Student: This site mixes acidic side chains with aromatic and aliphatic ones, so a binder must cover greasy surface without stranding charges. What are we working with?

Tutor: The target is a peptidyl-prolyl cis-trans isomerase from an unclassified Candidatus Saccharibacteria organism, and the binder is a nanobody. Every structure and outcome here comes from computation, and none from measurement.

Student: I'll number each chain sequentially, without an antibody scheme.

Target: MPEFTPVGDVSELQATDKTVGDGQTAAENSNVIVQYIGALASNGIIFDTSLDTDQPAAFNLNEVIPGFRQGIIGMKVGGTRQILIPSDLGYGEQGTTGIPPNSDLVFTVSLLNVSN

Starting nanobody: DVQLVESGGGLVQAGGSLRLSCAASGFTFSNYPMYWGRQAPGKGREWVSGIRPKGRFTAYASSVKGRFTISRDNAKNTLYLQMNNLKPEDTALYYCVKAAGKYLVYRPGEDDFDYWGQGTQVTVSS

Co-folded model of the target and the binder:
């Protein structure tokens, strides 16, 4: 993950806007269209991304991991945000296929569209 | 129906190499992340390696990094695992795995599961 310096522990969700958008705001139950890169916070290794396809990703915010949802709420269309997610808001102590136990995560998210 | 057929396993001496293949059908292969998993005798399932739909991003368990290479041929609907410098601890049943969805941030409901093949046995003798 090119612009990310690995960190040790992430104790709480942290969101930092790289660009603040001027469009519609994402809310708790929004359908969103995003471009994103997800990496392990400890080493910057990419585990998930929409950039490996020709199309942006579409999600309902109720259907994604809690930290991704919480980090996107409040973004405005046109914005780009870095989100640091502690493991308990990600895949927890169990992890999942491809994600080790107790993995803290980092996402860079660009919000392209919101609908409710 | 999703179908994943693994092949290429066998008996090999430590330090040797094997190439596993997985023929996929019943879904649009190029739309899904794919994984290799394994299960050694008496142990739980372990994720080994994963690859994104276009093959631009790969990841490896620390125990195999530098020795194993995952790849995919989307024109042939086939997933591969090149295993080099094999060790006795690599002995396991190796599974081809289709991800439940295109994206790992998605937490699908009970109807969206990773699909695991039947596996191919790799046995590494010392």
């Amino acid at each position: 993950m090119p612009e990310f310096t690995p960190v040790g522990d992430v104790s709480e969700l942290q969101a930092t806007d790289k660009t603040v958008g001027d469009g519609q705001t994402a809310a708790e139950n929004s359908n969103v269209i995003v471009q994103y890169i997800g990496a392990l916070a400890s080493n910057g290794i990419i585990f998930d991304t929409s950039l490996d396809t020709d199309q942006p990703a579409a999600f309902n915010l109720n259907e994604v991991i809690p930290g991704f949802r919480q980090g996107i709420i409040g973004m405005k269309v046109g914005g780009t945000r870095q989100i640091l997610i502690p493991s308990d808001l990600g895949y927890g102590e169990q992890g999942t296929t491809g994600i080790p136990p107790n993995s803290d995560l980092v996402f860079t998210v660009s919000l392209l569209n919101v609908s409710n | 129906d999703v179908q994943l057929v693994e092949s290429g396993g066998g008996l090999v001496q430590a330090g040797g190499s094997l190439r596993l293949s997985c023929a996929a059908s019943g879904f649009t292969f190029s739309n899904y992340p794919m994984y290799w998993g394994r299960q050694a005798p008496g142990k739980g399932r372990e994720w080994v390696s994963g690859i994104r739909p276009k093959g631009r991003f790969t990841a490896y368990a620390s125990s195999v990094k530098g020795r194993f290479t995952i790849s995919r041929d989307n024109a042939k609907n086939t997933l591969y695992l090149q295993m080099n410098n094999l060790k006795p601890e690599d002995t396991a049943l190796y599974y081809c795995v289709k991800a439940a969805g295109k994206y790992l941030v998605y937490r699908p409901g009970e109807d969206d599961f990773d699909y695991w093949g039947q596996g191919t046995q790799v046995t590494v003798s010392s």

In the binder's CDR2, Arg52 forms a salt bridge with target Asp48, hydrogen-bonds to the Thr49 backbone and touches Asp52. How does R52L alter predicted recognition?

Tutor: It improves greatly, making this the running best. Leucine rests against target Asp48 and Asp52. Binder Arg56 takes over Lys54's salt bridge to target Asp54, and binder Phe57 reaches Leu51. A shorter side chain may let the loop settle better, outweighing the lost bonds.

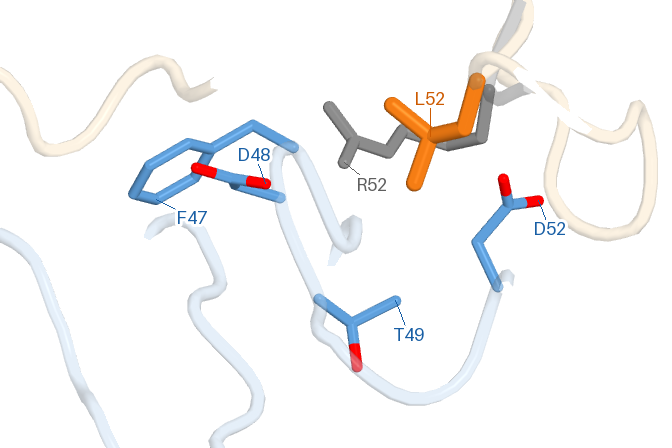
R52L near target Asp48, Thr49 and Asp52, with the old side chain gray, the new one orange and target residues blue. These views use one predicted model apiece and draw its polar contacts as dashes; some don't hold up in repeat predictions, and the text doesn't count them.

Student: With Leu52 against those two target aspartates, how does L52I look for binding?

Tutor: Very poor: the prediction finds no reliable binding arrangement. Isoleucine is equally greasy but branches nearer the backbone, so shape probably matters.

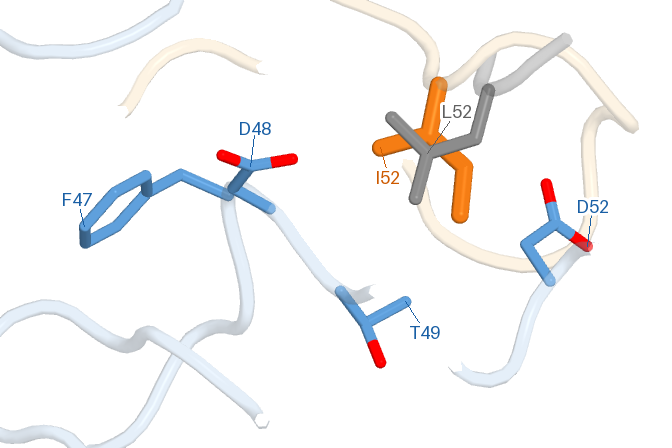
L52I near target Asp48 and Asp52.

Student: Binder Arg56 hydrogen-bonds with target Asp52 and pairs with Asp54. How does R56T alter the modelled interaction?

Tutor: It is diminished. Threonine hydrogen-bonds to Asp52, but the salt bridge goes, probably the main cost.

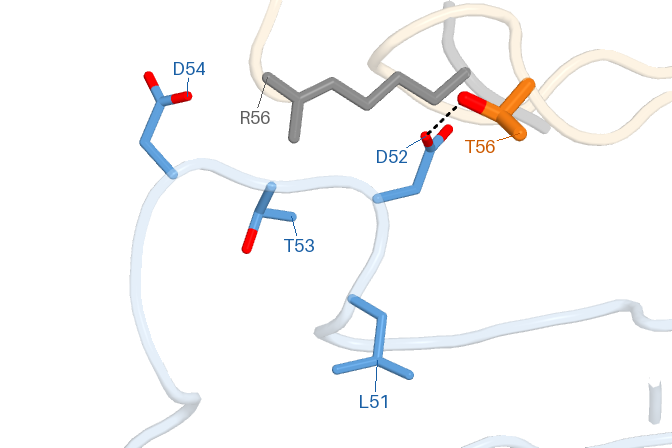
R56T near target Asp52 and Asp54.

Student: Binder Phe57 lies against target Ile46, Thr49, Leu51 and Asp52. Does the F57Y variant gain or lose predicted affinity?

Tutor: Neither, so phenylalanine stays. Tyrosine meets the same residues, and its hydroxyl seems to add little.

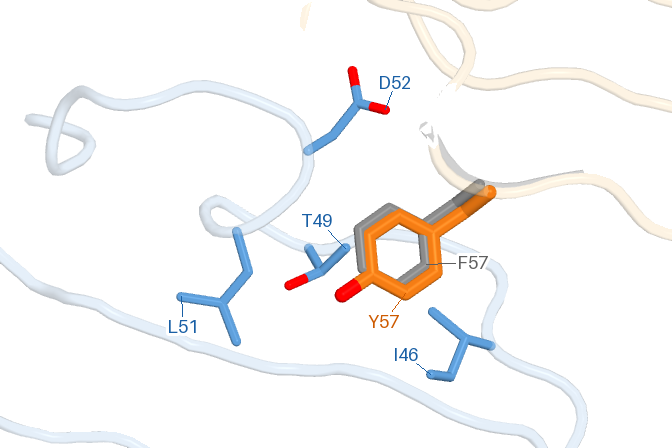
F57Y near target Ile46, Thr49, Leu51 and Asp52.

Student: Back to binder Leu52, beside target Asp48 and Asp52. Does L52G strengthen the hold?

Tutor: No, predicted binding gets much weaker. Glycine only grazes Asp52, and binder Arg56 loses a hydrogen bond. Leucine likely fills a space and steadies the loop.

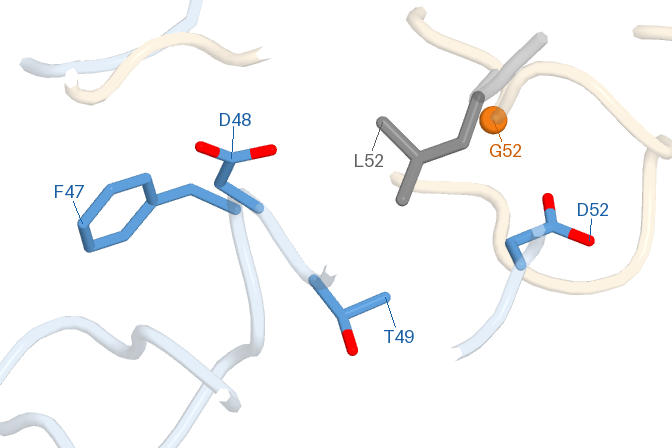
L52G near target Asp48 and Asp52.

Student: In CDR3, Arg107 hydrogen-bonds to the backbone of target Glu63 and Val64 and contacts Val64 and Ile65. Describe the change in predicted affinity from R107E.

Tutor: It falls sharply, and no dependable placement emerges. A negative charge may be unwelcome near target Glu63.

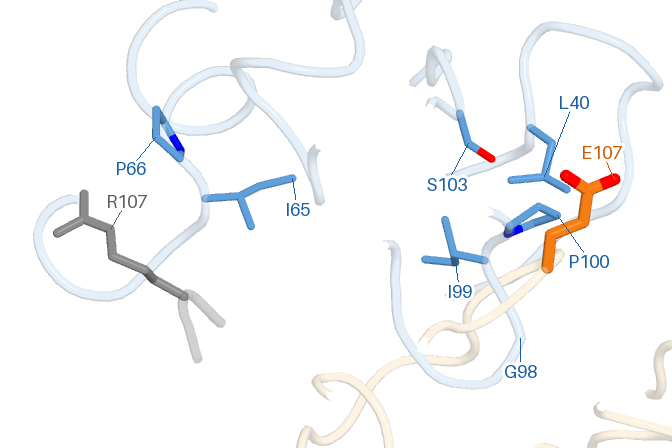
R107E laid onto the earlier design's pose, near target Ile65, Pro66 and Ile99.

Student: Starting from those same arginine contacts, how does R107M alter predicted recognition?

Tutor: It is essentially unchanged, and arginine stays. Methionine keeps the backbone bond with target Glu63 and still contacts Val64 and Ile65. A positive charge thus appears dispensable, even though a negative one fares badly.

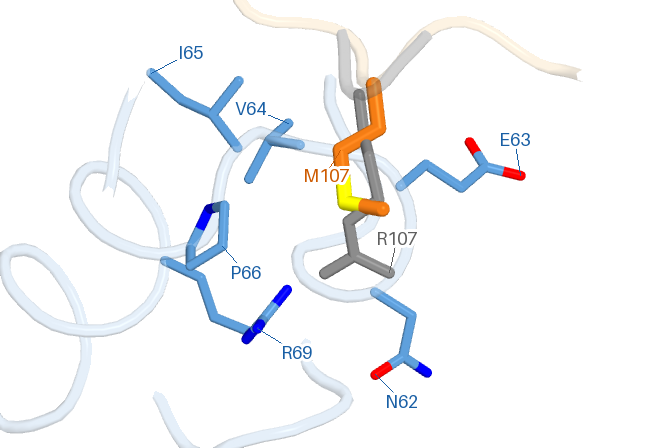
R107M near target Glu63, Val64 and Ile65.

Student: Binder Leu104 touches target Phe47, Asp48 and Ile99, while its backbone bonds to Asp48 and Tyr91. How does L104V look?

Tutor: Promising: predicted binding improves, and valine joins the running best. It keeps both backbone bonds and the Phe47 and Asp48 contacts, but leaves Ile99. The contacts don't explain the gain; perhaps valine's liking for an extended backbone helps.

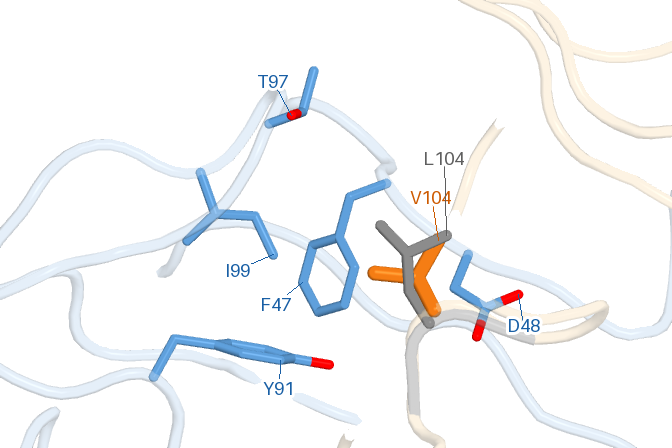
L104V near target Phe47, Asp48, Tyr91 and Ile99.

Student: Binder Tyr106 leans on target Phe59 and Glu63. How does the Y106Q substitution alter the modelled interaction?

Tutor: It is enhanced, so glutamine is carried forward. It keeps both contacts and adds a hydrogen bond to Glu63. An amide plausibly suits this border between a ring and a carboxylate.

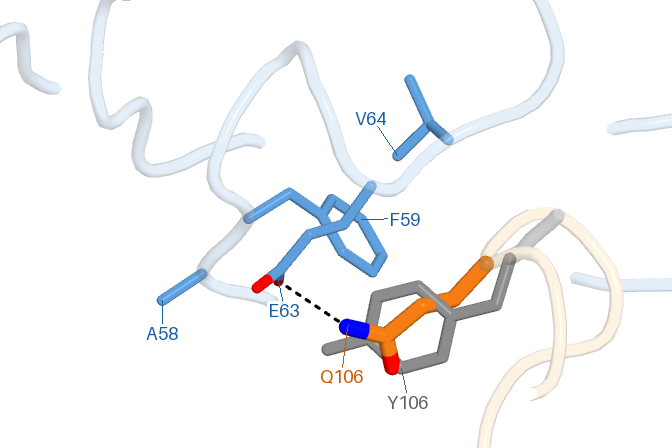
Y106Q near target Phe59 and Glu63.

Student: Binder Arg56 still engages target Asp52 and Asp54. Does the R56G variant gain or lose affinity?

Tutor: It loses a great deal in the prediction. Only its backbone bond to Asp52 survives. As with threonine, the salt bridge goes, and extra flexibility may compound that.

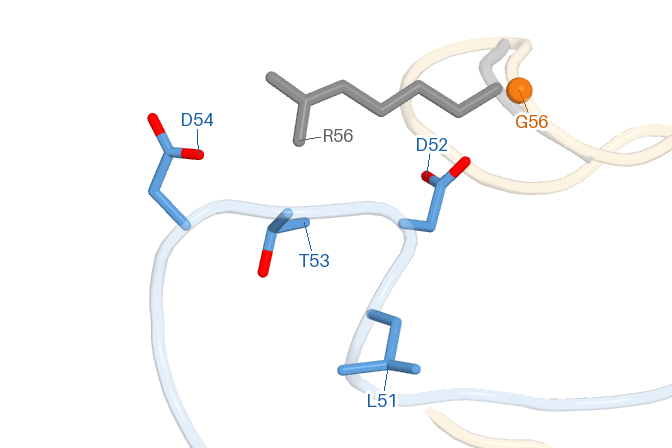
R56G near target Asp52 and Asp54.

Student: Binder Ala59 just brushes target Ile45 and Ile46. Does A59L strengthen the hold?

Tutor: No, modelled binding weakens greatly. Leucine reaches target Phe47, but binder Gln106 loses Glu63. The added bulk may lever the nanobody out of position.

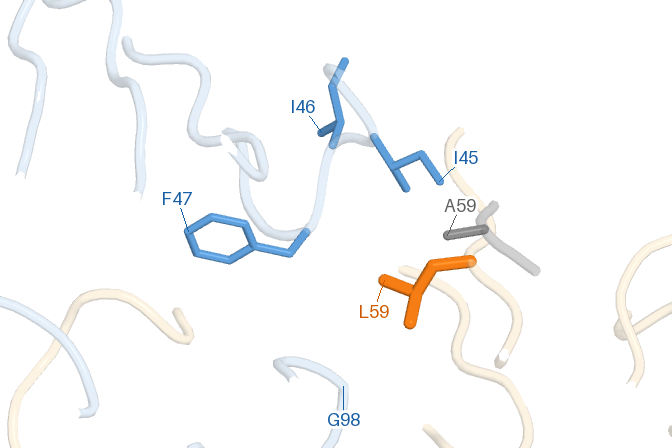
A59L near target Ile45, Ile46 and Phe47.

Student: Binder Val105 sits among target Tyr36, Phe59, Ile65, Phe68 and Phe107, with backbone bonds to Asp48 and Ile65. What happens to predicted affinity with V105F?

Tutor: It drops steeply. The ring meets the same aromatics, but the Asp48 bond goes, and binder Tyr103 and Gln106 leave target Phe59. The pocket seems too small for it.

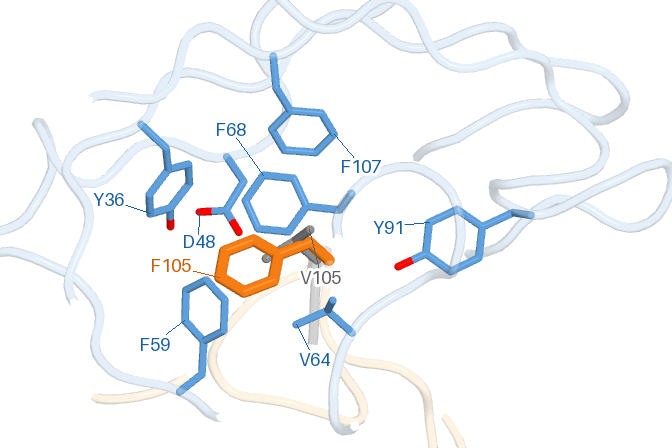
V105F near target Tyr36, Asp48, Phe59, Phe68 and Phe107.

Student: Consider binder Arg56 again, bonded to target Asp52 and Asp54. How does R56E alter predicted recognition?

Tutor: It worsens greatly, leaving the binder's position uncertain. Glutamate would face two like charges, so repulsion is the likely cause.

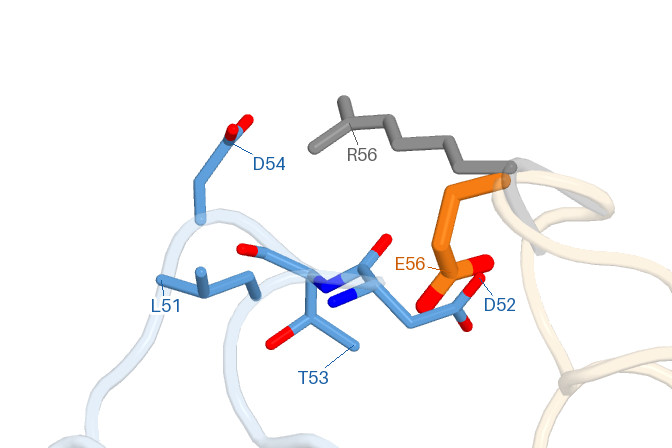
R56E laid onto the earlier design's pose, near target Asp52 and Asp54.

Student: Binder Phe57 covers target Ile46, Thr49, Leu51 and Asp52. How does F57M look for binding?

Tutor: Poor; predicted binding deteriorates severely. Methionine keeps only Ile46. Since tyrosine is tolerated, this patch seems to need a broad, flat ring.

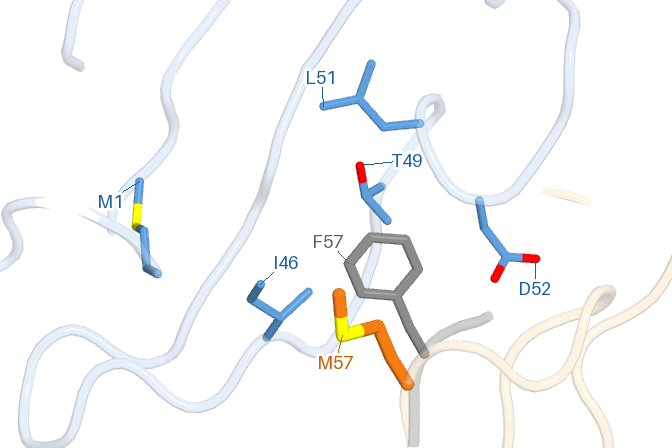
F57M near target Ile46, Thr49, Leu51 and Asp52.

Student: Binder Ala59 has only glancing contact with target Ile45 and Ile46. How does A59S alter the modelled interaction?

Tutor: It leaves it about the same, and alanine stays. Serine skims the same pair. Taken with leucine, this suggests that size matters more than polarity.

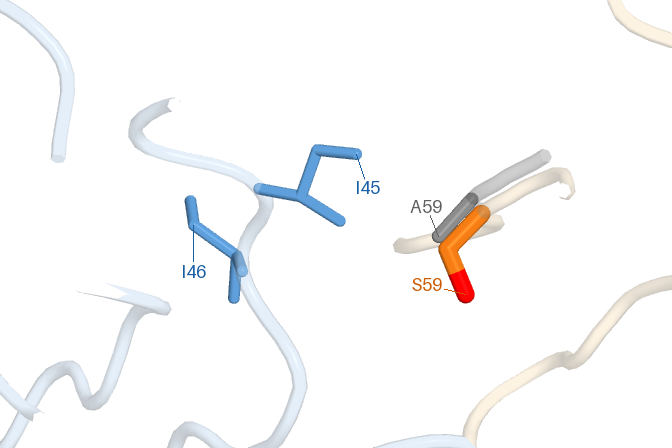
A59S near target Ile45 and Ile46.

Student: The backbone of binder Gly55 hydrogen-bonds to target Asp52. Does the G55D variant gain or lose predicted affinity?

Tutor: It loses heavily, with no trustworthy complex. Aspartate may repel Asp52, or the turn may need glycine's backbone freedom; this variant cannot separate the two.

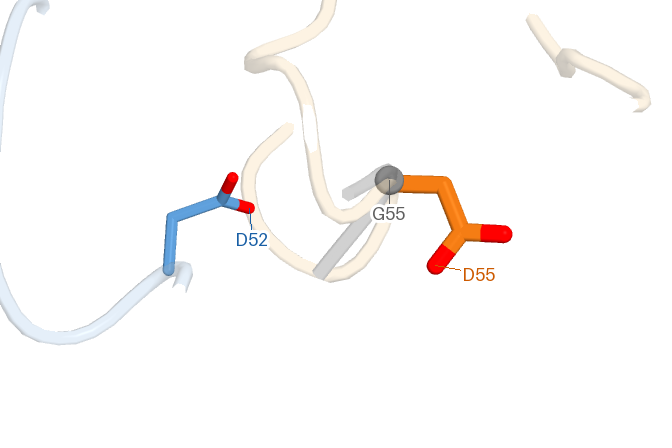
G55D laid onto the earlier design's pose, near target Asp52.

Student: Binder Gln106 touches target Phe59 and hydrogen-bonds to Glu63. Does Q106I strengthen the hold?

Tutor: No, predicted binding is far weaker and its geometry uncertain. Isoleucine cannot offer that bond, but tyrosine manages without it, so branching near the backbone may also hurt.

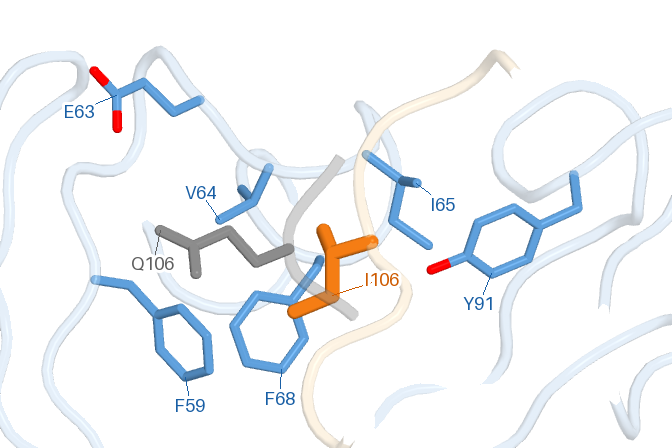
Q106I near target Phe59, Glu63 and Val64.

Student: Binder Lys54 contacts target Asp52 and Thr53, with a backbone bond to Asp52. Describe the change in predicted affinity from K54R.

Tutor: It holds steady, so lysine stays. Arginine makes the same contacts, and either long, positive side chain seems to serve.

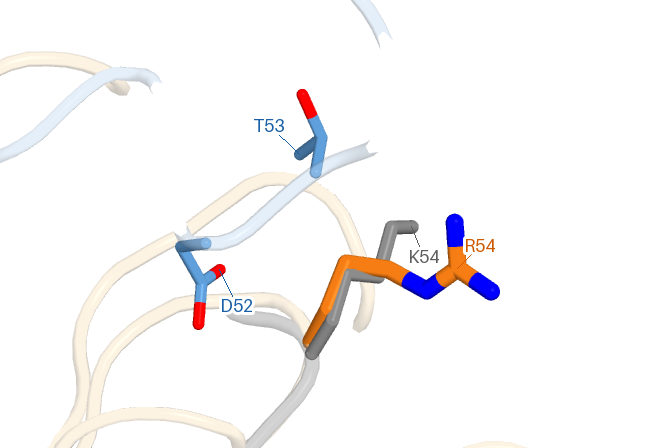
K54R near target Asp52 and Thr53.

Student: Which design is best overall?

Tutor: R52L+L104V+Y106Q, which is predicted to bind far better than the start, with a confidently modelled interface.

Its sequence: DVQLVESGGGLVQAGGSLRLSCAASGFTFSNYPMYWGRQAPGKGREWVSGILPKGRFTAYASSVKGRFTISRDNAKNTLYLQMNNLKPEDTALYYCVKAAGKYVVQRPGEDDFDYWGQGTQVTVSS

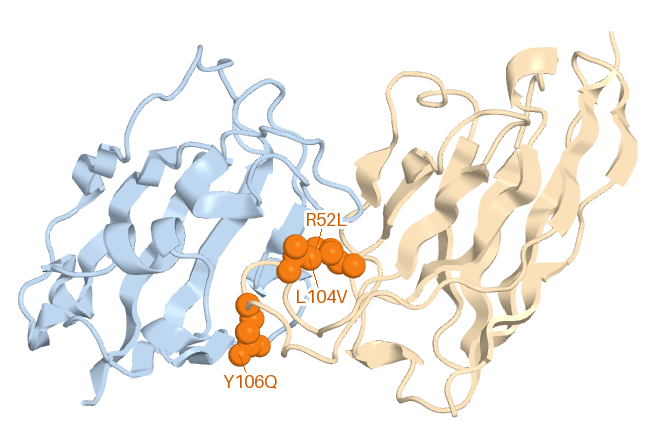
The final complex, with the target pale blue, the binder pale orange and the side chains that differ from the start as orange spheres.

Student: What does this target want from a binder?

Tutor: The predictions favor a CDR3 whose backbone bonds to target Asp48, Tyr91, Glu63 and Ile65. On the binder, they favor valine at 104, valine in the aromatic pocket at 105, glutamine at 106 beside target Glu63, and arginine or methionine at 107.

In CDR2 they favor leucine at 52, lysine or arginine at 54, glycine at 55, arginine at 56 to pair with target Asp54, an aromatic ring at 57 and a small residue at 59. Binder Tyr35, Trp47, Tyr103 and Asp114 also make contact, but no variant tests them.

They argue against acidic side chains at binder positions 55, 56 and 107, extra bulk at 59 and 105, isoleucine at 52 and 106, methionine at 57, and cutting 52 or 56 back to glycine.